The target is 6-carboxy-5,6,7,8-tetrahydropterin synthase, an enzyme of queuosine biosynthesis. Its binding site spans strands, loops and parts of helices, mixing histidines and small hydrophobic patches with several arginines and acidic residues.

Target sequence: MNYELSQKFYFEAAHTLHREIDAEGSRRVHGHTYHAQIFVRGRPDPSTRMVADLGQLRREIEHVRDQLDHRFLDEVPGLGAPTLEGLCAFIYRSLSRALPNISKVRVERPASGDCCDLDPA

Starting minibinder, 92 residues: MRLNLSRSRFPRIPPPRPSPYFDAVFARLDGDEVLAFYFSESEAQSLGGIADIETGEVDVYWSPDDREPSEAVRAEYAAALREIAAAVRAQR

A model of the two together, with the target as the first chain:
Amino acid sequence: MNYELSQKFYFEAAHTLHREIDAEGSRRVHGHTYHAQIFVRGRPDPSTRMVADLGQLRREIEHVRDQLDHRFLDEVPGLGAPTLEGLCAFIYRSLSRALPNISKVRVERPASGDCCDLDPA
Amino acid sequence: MRLNLSRSRFPRIPPPRPSPYFDAVFARLDGDEVLAFYFSESEAQSLGGIADIETGEVDVYWSPDDREPSEAVRAEYAAALREIAAAVRAQR
């Protein structure tokens, strides 16, 4: 049997409204709560009986969350454009180094309902 | 009040006075300014703000793509940022 497990997390972060930057160096920030969900899929390992070690997944999530939460996204190395697509890609790259069976990364802004799913396959 | 704001993160700060609109402000230092935002899920609103630490001047803004916040929300947020800037100034 194939199973799909997931873990959710959230973070609050800011990014620049590009049209709000002026020559005096003032920066106008815009902030959001983001909800993310990481999916892993597969068959349970015969010895552990688990599709994935959820403790490991949670530890890896905490590492990527620390890079985003309470941050100015414009300053996060390797993120690029602070779009939902960019956040999905950044989170996927950060987690996939340790977790090869990630099947989806979802990032959304709950208030607007805007959502992006990354399917790495 | 005493504030120890970061120059790299937006720590969550309780509002200086209780608010019916928000329970936190996320703020950091940027030169001689406080950069801040808050977000209300219940009102589907995200506001930004810049406060000049020396003058106490506050600019409150939102994305033109977002719903305009009410005058009450804007005024209360501006007052909170003014108090935060004043607290930072007093500690210098």

All structures and binding changes described here come from computational predictions of each variant's interface, not from measurements.

At the outset, binder Phe10 rests against target Ala14, Val29, Arg71 and Phe72, while binder Phe37 covers target Ala13, Ala14 and Gly31. Each mutant is built on and compared with the template, meaning the best design so far.

## Mutant 1: position 12

With p.Arg12Leu, predicted affinity is essentially unchanged. On this first strand, leucine packs against target His70, which arginine only grazed, but the closer contact brings no evident benefit. The starting design remains the template.

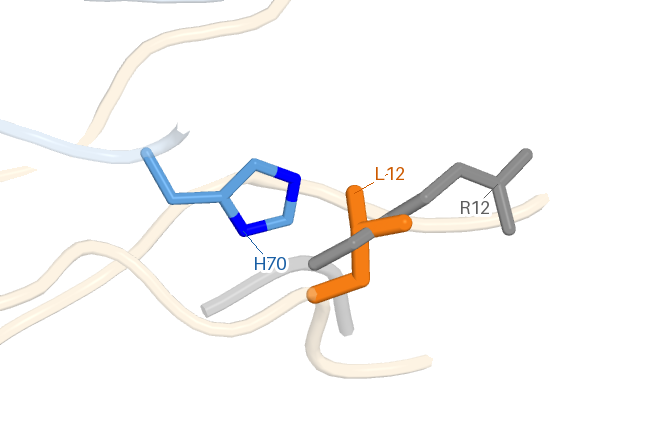
The p.Arg12Leu substitution beside target His70, with the old side chain gray, the new one orange and the target residue blue. Here and below, any dashes link polar atoms that lie close in one sampled model; the discussion ignores those that don't recur across predictions.

## Mutant 2: position 39

The substitution p.Phe39Glu raises predicted affinity. Phenylalanine on the third strand leaned only on target Ala111. Glutamate keeps that contact, hydrogen-bonds to target His32 and the Thr33 backbone, and forms a salt bridge with Arg109. A carboxylate appears to suit these polar partners better than an aromatic ring does. This mutant becomes the template.

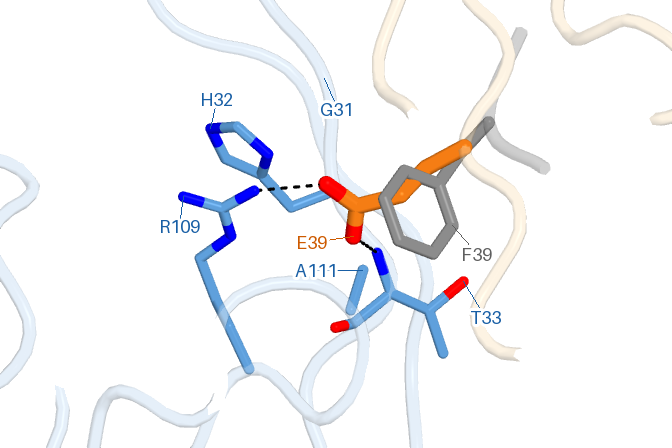
The p.Phe39Glu substitution among target His32, Thr33, Arg109 and Ala111.

## Mutant 3: positions 39 and 50

Combining p.Glu39Phe with p.Ile50Glu weakens the modelled interaction. Phenylalanine retains packing but surrenders glutamate's hydrogen bonds and salt bridge. On the fourth strand, binder position 50 trades packing against target Arg28 for hydrogen bonds to target Ser26 and the Arg27 and Arg28 backbone. The reversion could explain the decline, leaving the effect of Glu50 uncertain.

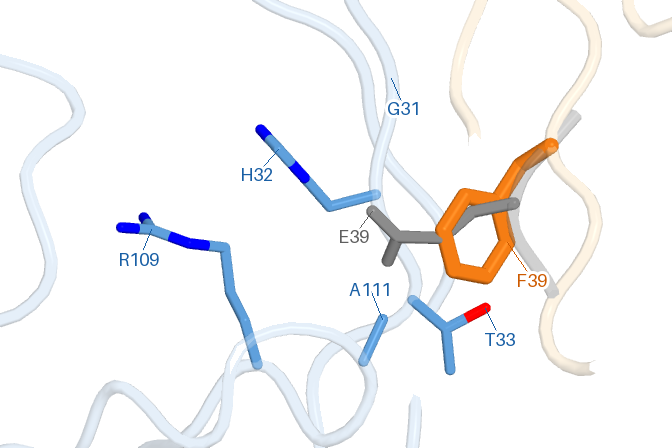
The p.Glu39Phe substitution with target His32, Thr33, Arg109 and Ala111.

## Mutant 4: position 63

The p.Ser63Asp mutant is a poorer predicted binder. The loop serine skimmed target Arg19 and His30. Aspartate settles against His30, while binder Tyr61 loses its contact with that histidine, possibly an unfavorable exchange.

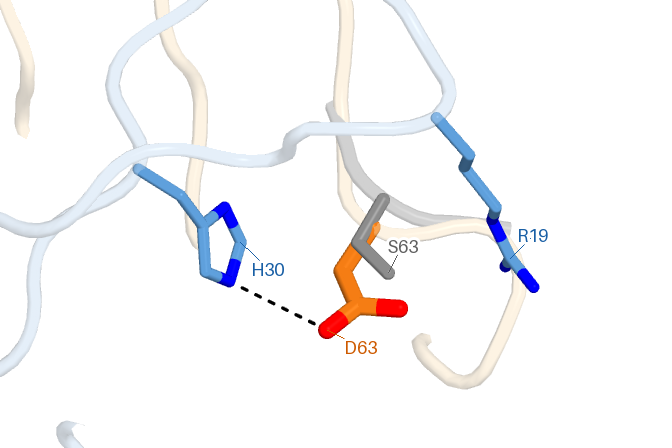
The p.Ser63Asp substitution near target Arg19 and His30.

## Mutant 5: positions 9 and 41

With p.Arg9Pro and p.Glu41Asp, predicted affinity falls sharply. Both positions lie in loops. Binder Arg9 formed a salt bridge with target Asp66 and a hydrogen bond to the Asp69 backbone, while binder Glu41 hydrogen-bonded to target His35 and touched Pro110. The mutant cannot be placed reliably, so its contacts are unknown, although proline lacks arginine's charge and hydrogen-bond donors.

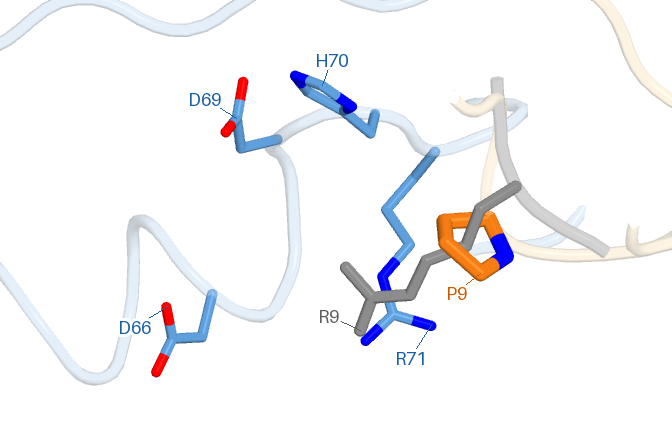
The p.Arg9Pro substitution with target Asp66, Asp69, His70 and Arg71.

## Mutant 6: positions 10 and 59

Together, p.Phe10Tyr and p.Asp59Glu make the modelled interaction much weaker. The loop tyrosine keeps phenylalanine's contacts and adds target Val29, and the fifth-strand glutamate preserves the salt bridge to target Arg28. Binder Tyr61 leaves target His30, but the contacts do little to explain so large a drop.

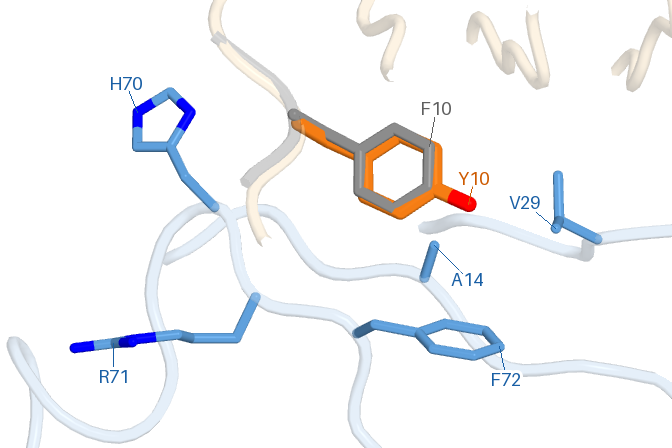
The p.Phe10Tyr substitution among target Ala14, Val29, His70 and Phe72.

## Mutant 7: positions 9 and 41

Introducing p.Arg9Asn and p.Glu41Leu gives a far poorer predicted binder, with no dependable placement on the target. Asparagine cannot reproduce the salt bridge to target Asp66, and leucine's side chain cannot hydrogen-bond to target His35. Either loss could matter.

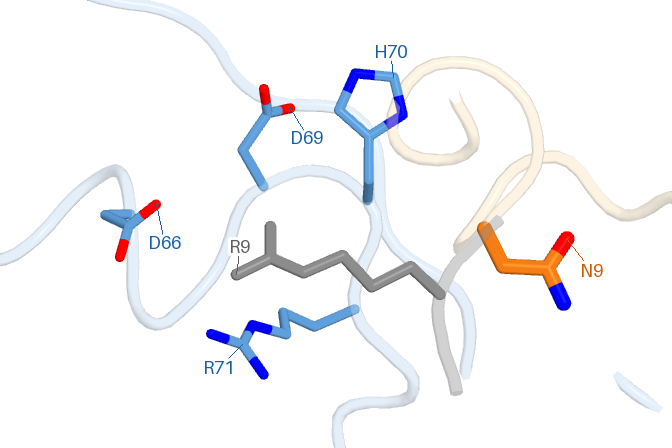
The p.Arg9Asn substitution, overlaid on the earlier design's pose, with target Asp66, Asp69, His70 and Arg71.

## Mutant 8: positions 39 and 85

After p.Glu39Phe and p.Ala85Val, predicted affinity drops steeply. Phenylalanine lies against target Glu12, abandoning the bonds to His32, Thr33 and Arg109. Binder position 85, in a helix, has no lasting target contact with either side chain. The lost polar bonds probably contribute, though valine might also affect the binder's fold.

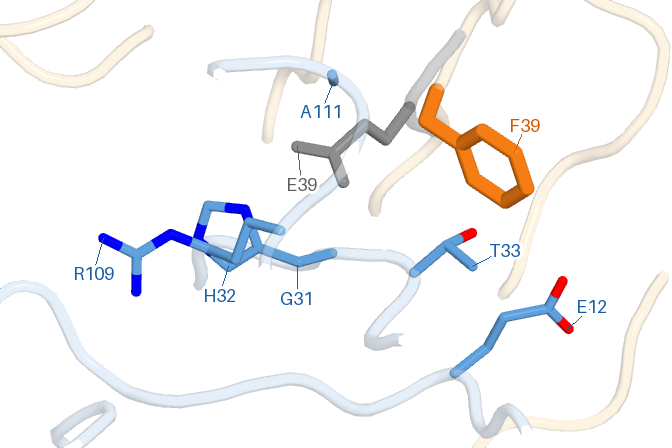
The p.Glu39Phe substitution near target Glu12, His32, Thr33 and Arg109.

## Mutant 9: positions 39 and 44

Pairing p.Glu39Phe with p.Ala44Met greatly weakens the modelled interaction. Phenylalanine touches target Glu12, His32 and Thr33 without replacing glutamate's polar bonds. Methionine on the fourth strand only brushes target Ala111, as alanine did, so its bulk offers no apparent compensation.

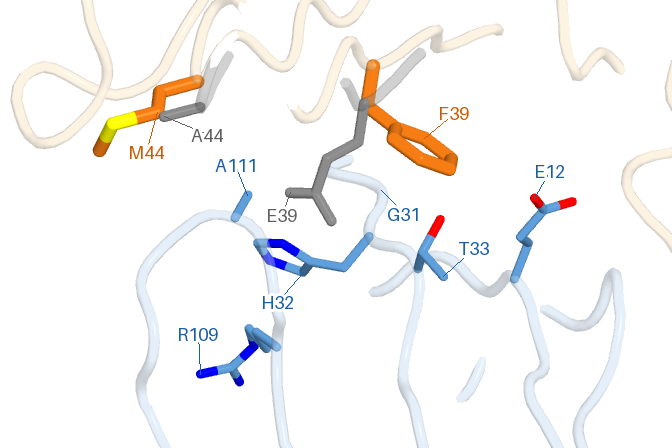
The p.Glu39Phe and p.Ala44Met substitutions with target Glu12, His32, Thr33, Arg109 and Ala111.

## Mutant 10: position 44

On its own, p.Ala44Val lowers predicted affinity. Valine keeps the marginal contact with target Ala111 and just reaches Ser112, while binder Glu39 and Asp66 both lose their salt bridges to target Arg109. The branched side chain may disturb the neighboring fit.

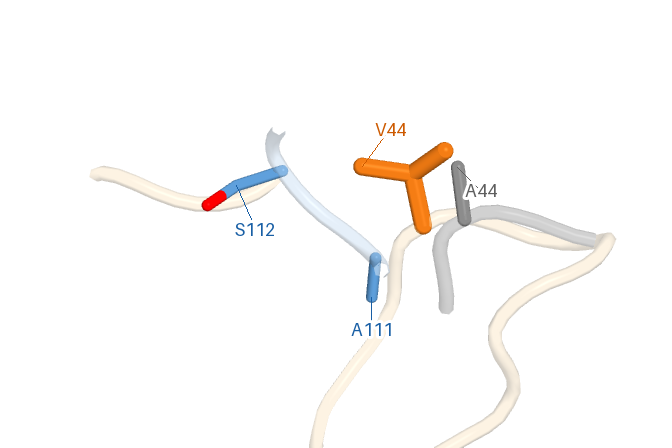
The p.Ala44Val substitution beside target Ala111 and Ser112.

## Mutant 11: positions 41 and 46

The mutant carrying p.Glu41Asp and p.Ser46Ile is a much poorer predicted binder. The shorter aspartate loses contact with target His35 and Pro110. On the fourth strand, isoleucine replaces serine's hydrogen bond to the target Gly31 backbone with packing against Gly31 and His32, and binder Glu39 loses its hydrogen bond to that histidine. Lost polar contacts are a plausible cause, but neither substitution is tested alone.

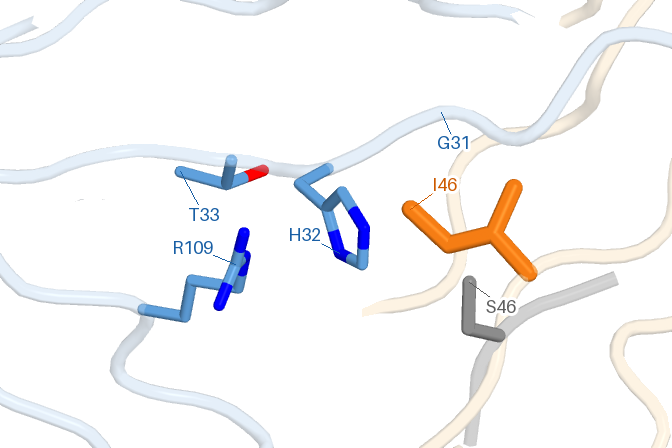
The p.Ser46Ile substitution near target Gly31, His32, Thr33 and Arg109.

## Mutant 12: positions 28 and 37

With p.Arg28His and p.Phe37His, the modelled interaction becomes far weaker, and no trustworthy arrangement emerges. Binder Arg28, on the second strand, had paired with target Glu75 and lain against Phe72. Binder Phe37, on the third, had covered target Ala13, Ala14 and Gly31. Histidine, usually neutral yet polar, may be a poor replacement in either role.

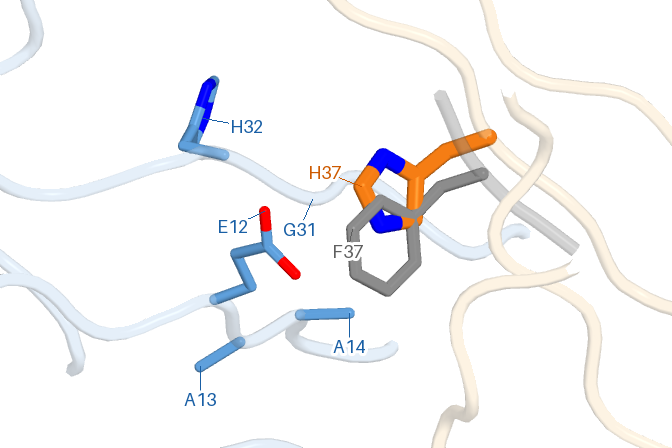
The p.Phe37His substitution with target Glu12, Ala13, Ala14 and Gly31.

## Mutant 13: positions 33 and 46

When p.Glu33Phe accompanies p.Ser46Glu, predicted affinity rises. Binder position 33, on the third strand, previously had no stable contact and now packs against target Arg27, a suitable partner for an aromatic ring. Binder position 46 exchanges its bond to the target Gly31 backbone for a hydrogen bond and packing with His30. Either substitution may supply the gain, and both join Glu39 in the template.

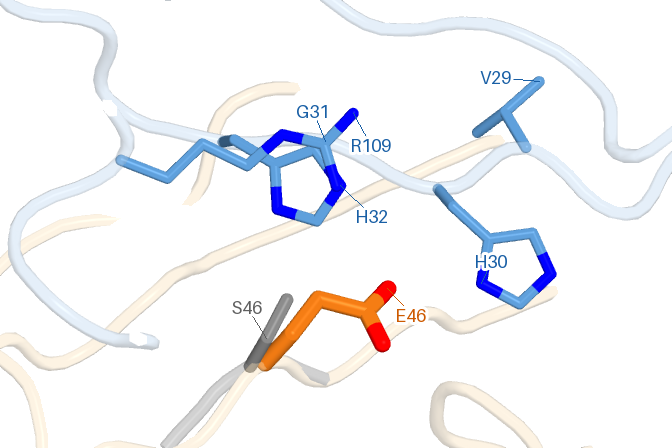
The p.Ser46Glu substitution among target Val29, His30, Gly31 and His32.

## Mutant 14: position 63

On this template, p.Ser63Asp lowers predicted affinity sharply. Aspartate again presses against target His30, which serine scarcely reached, and target His32 swaps its hydrogen bond from binder Glu39 to Glu46. A second carboxylate near His30 may unsettle this network, although the substitution was also unfavorable before Glu46 was present.

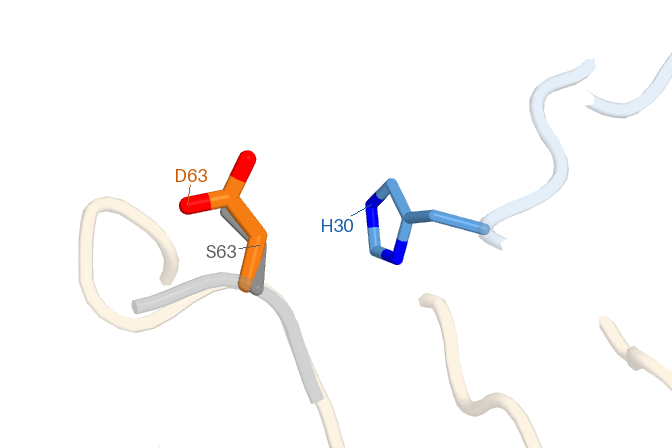
The p.Ser63Asp substitution beside target His30.

## Mutant 15: positions 46 and 64

The pair p.Glu46Asn and p.Pro64Gln yields a far poorer predicted binder. Asparagine leaves target His30 and hydrogen-bonds to His32 and the Gly31 backbone instead. Glutamine loses proline's packing against target Leu17 and may make the binder's loop more flexible. The two effects cannot be separated here.

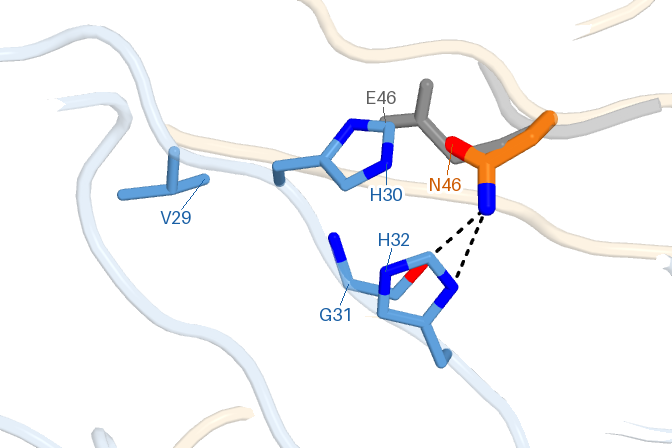
The p.Glu46Asn substitution with target Val29, His30, Gly31 and His32.

## Mutant 16: position 13

With p.Ile13Val, the modelled interaction gets much weaker. Neither side chain at this first-strand position makes sustained contact with the target, so the contacts do not explain the result. Isoleucine's extra carbon may support the binder's own packing.

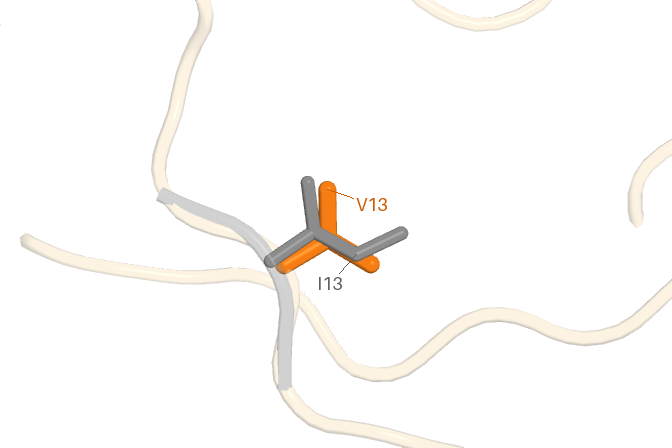
The p.Ile13Val substitution, with no target residue close enough to be drawn.

## Mutant 17: positions 8 and 11

Combining p.Ser8Asp with p.Pro11Val produces a better predicted binder. The loop serine only grazed target Glu75, whereas aspartate forms a salt bridge with target Arg71, despite the like charge of Glu75 nearby. Valine on the first strand, like proline, hardly meets target His70. The salt bridge is a plausible explanation, but removing proline's backbone constraint could also help. Both substitutions enter the template.

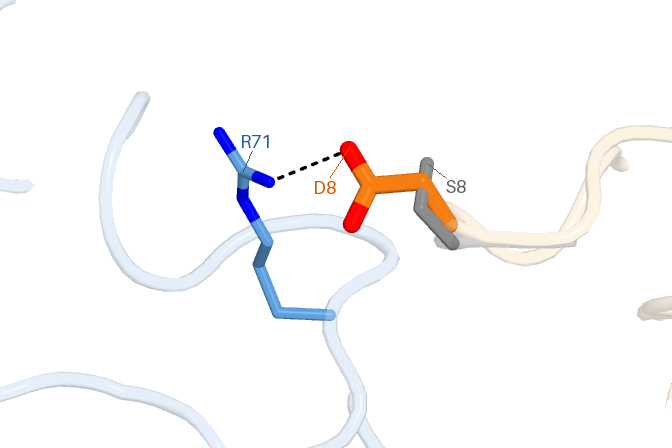
The p.Ser8Asp substitution beside target Arg71.

## What the predictions favor

Mutant 17 is the best design overall, carrying p.Ser8Asp, p.Pro11Val, p.Glu33Phe, p.Phe39Glu and p.Ser46Glu. Its interface is confidently modelled, and its predicted affinity is far above that of the starting design.

Final sequence: MRLNLSRDRFVRIPPPRPSPYFDAVFARLDGDFVLAFYESESEAQELGGIADIETGEVDVYWSPDDREPSEAVRAEYAAALREIAAAVRAQR

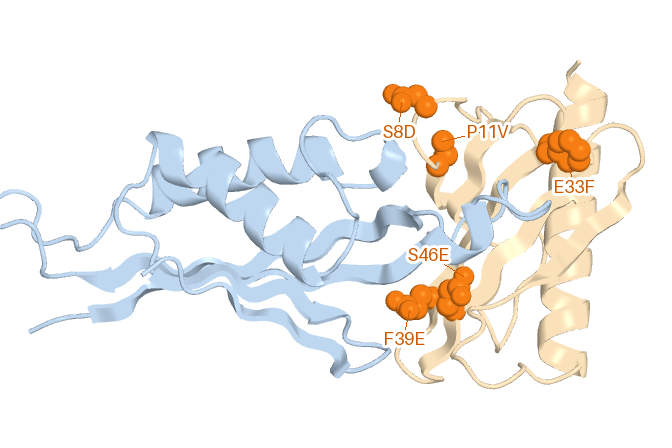
The whole final complex, with the target pale blue, the binder pale orange and the side chains that differ from the start as orange spheres.

The clearest predicted preference is for glutamate at binder position 39, facing target His32, Thr33 and Arg109. The predictions also favor binder Glu46 at target His30 together with binder Phe33 at target Arg27, and binder Asp8 at target Arg71 together with binder Val11, though these are supported only as pairs.

The favored interface keeps aromatic packing from binder Phe10, Phe26, Phe37 and Tyr61. It also matches charges, with binder Arg9, Arg28 and Asp59 meeting target Asp66, Glu75 and Arg28, respectively. None of these binder residues is varied alone, so their individual importance is inferred.

In the binder, the predictions argue against phenylalanine at 39, aspartate at 63, and valine at 13 or 44. Paired substitutions further suggest keeping Glu41 and Pro64. Overall, they favor polar side chains that reach specific histidines and arginines while leaving the existing packing and salt bridges intact.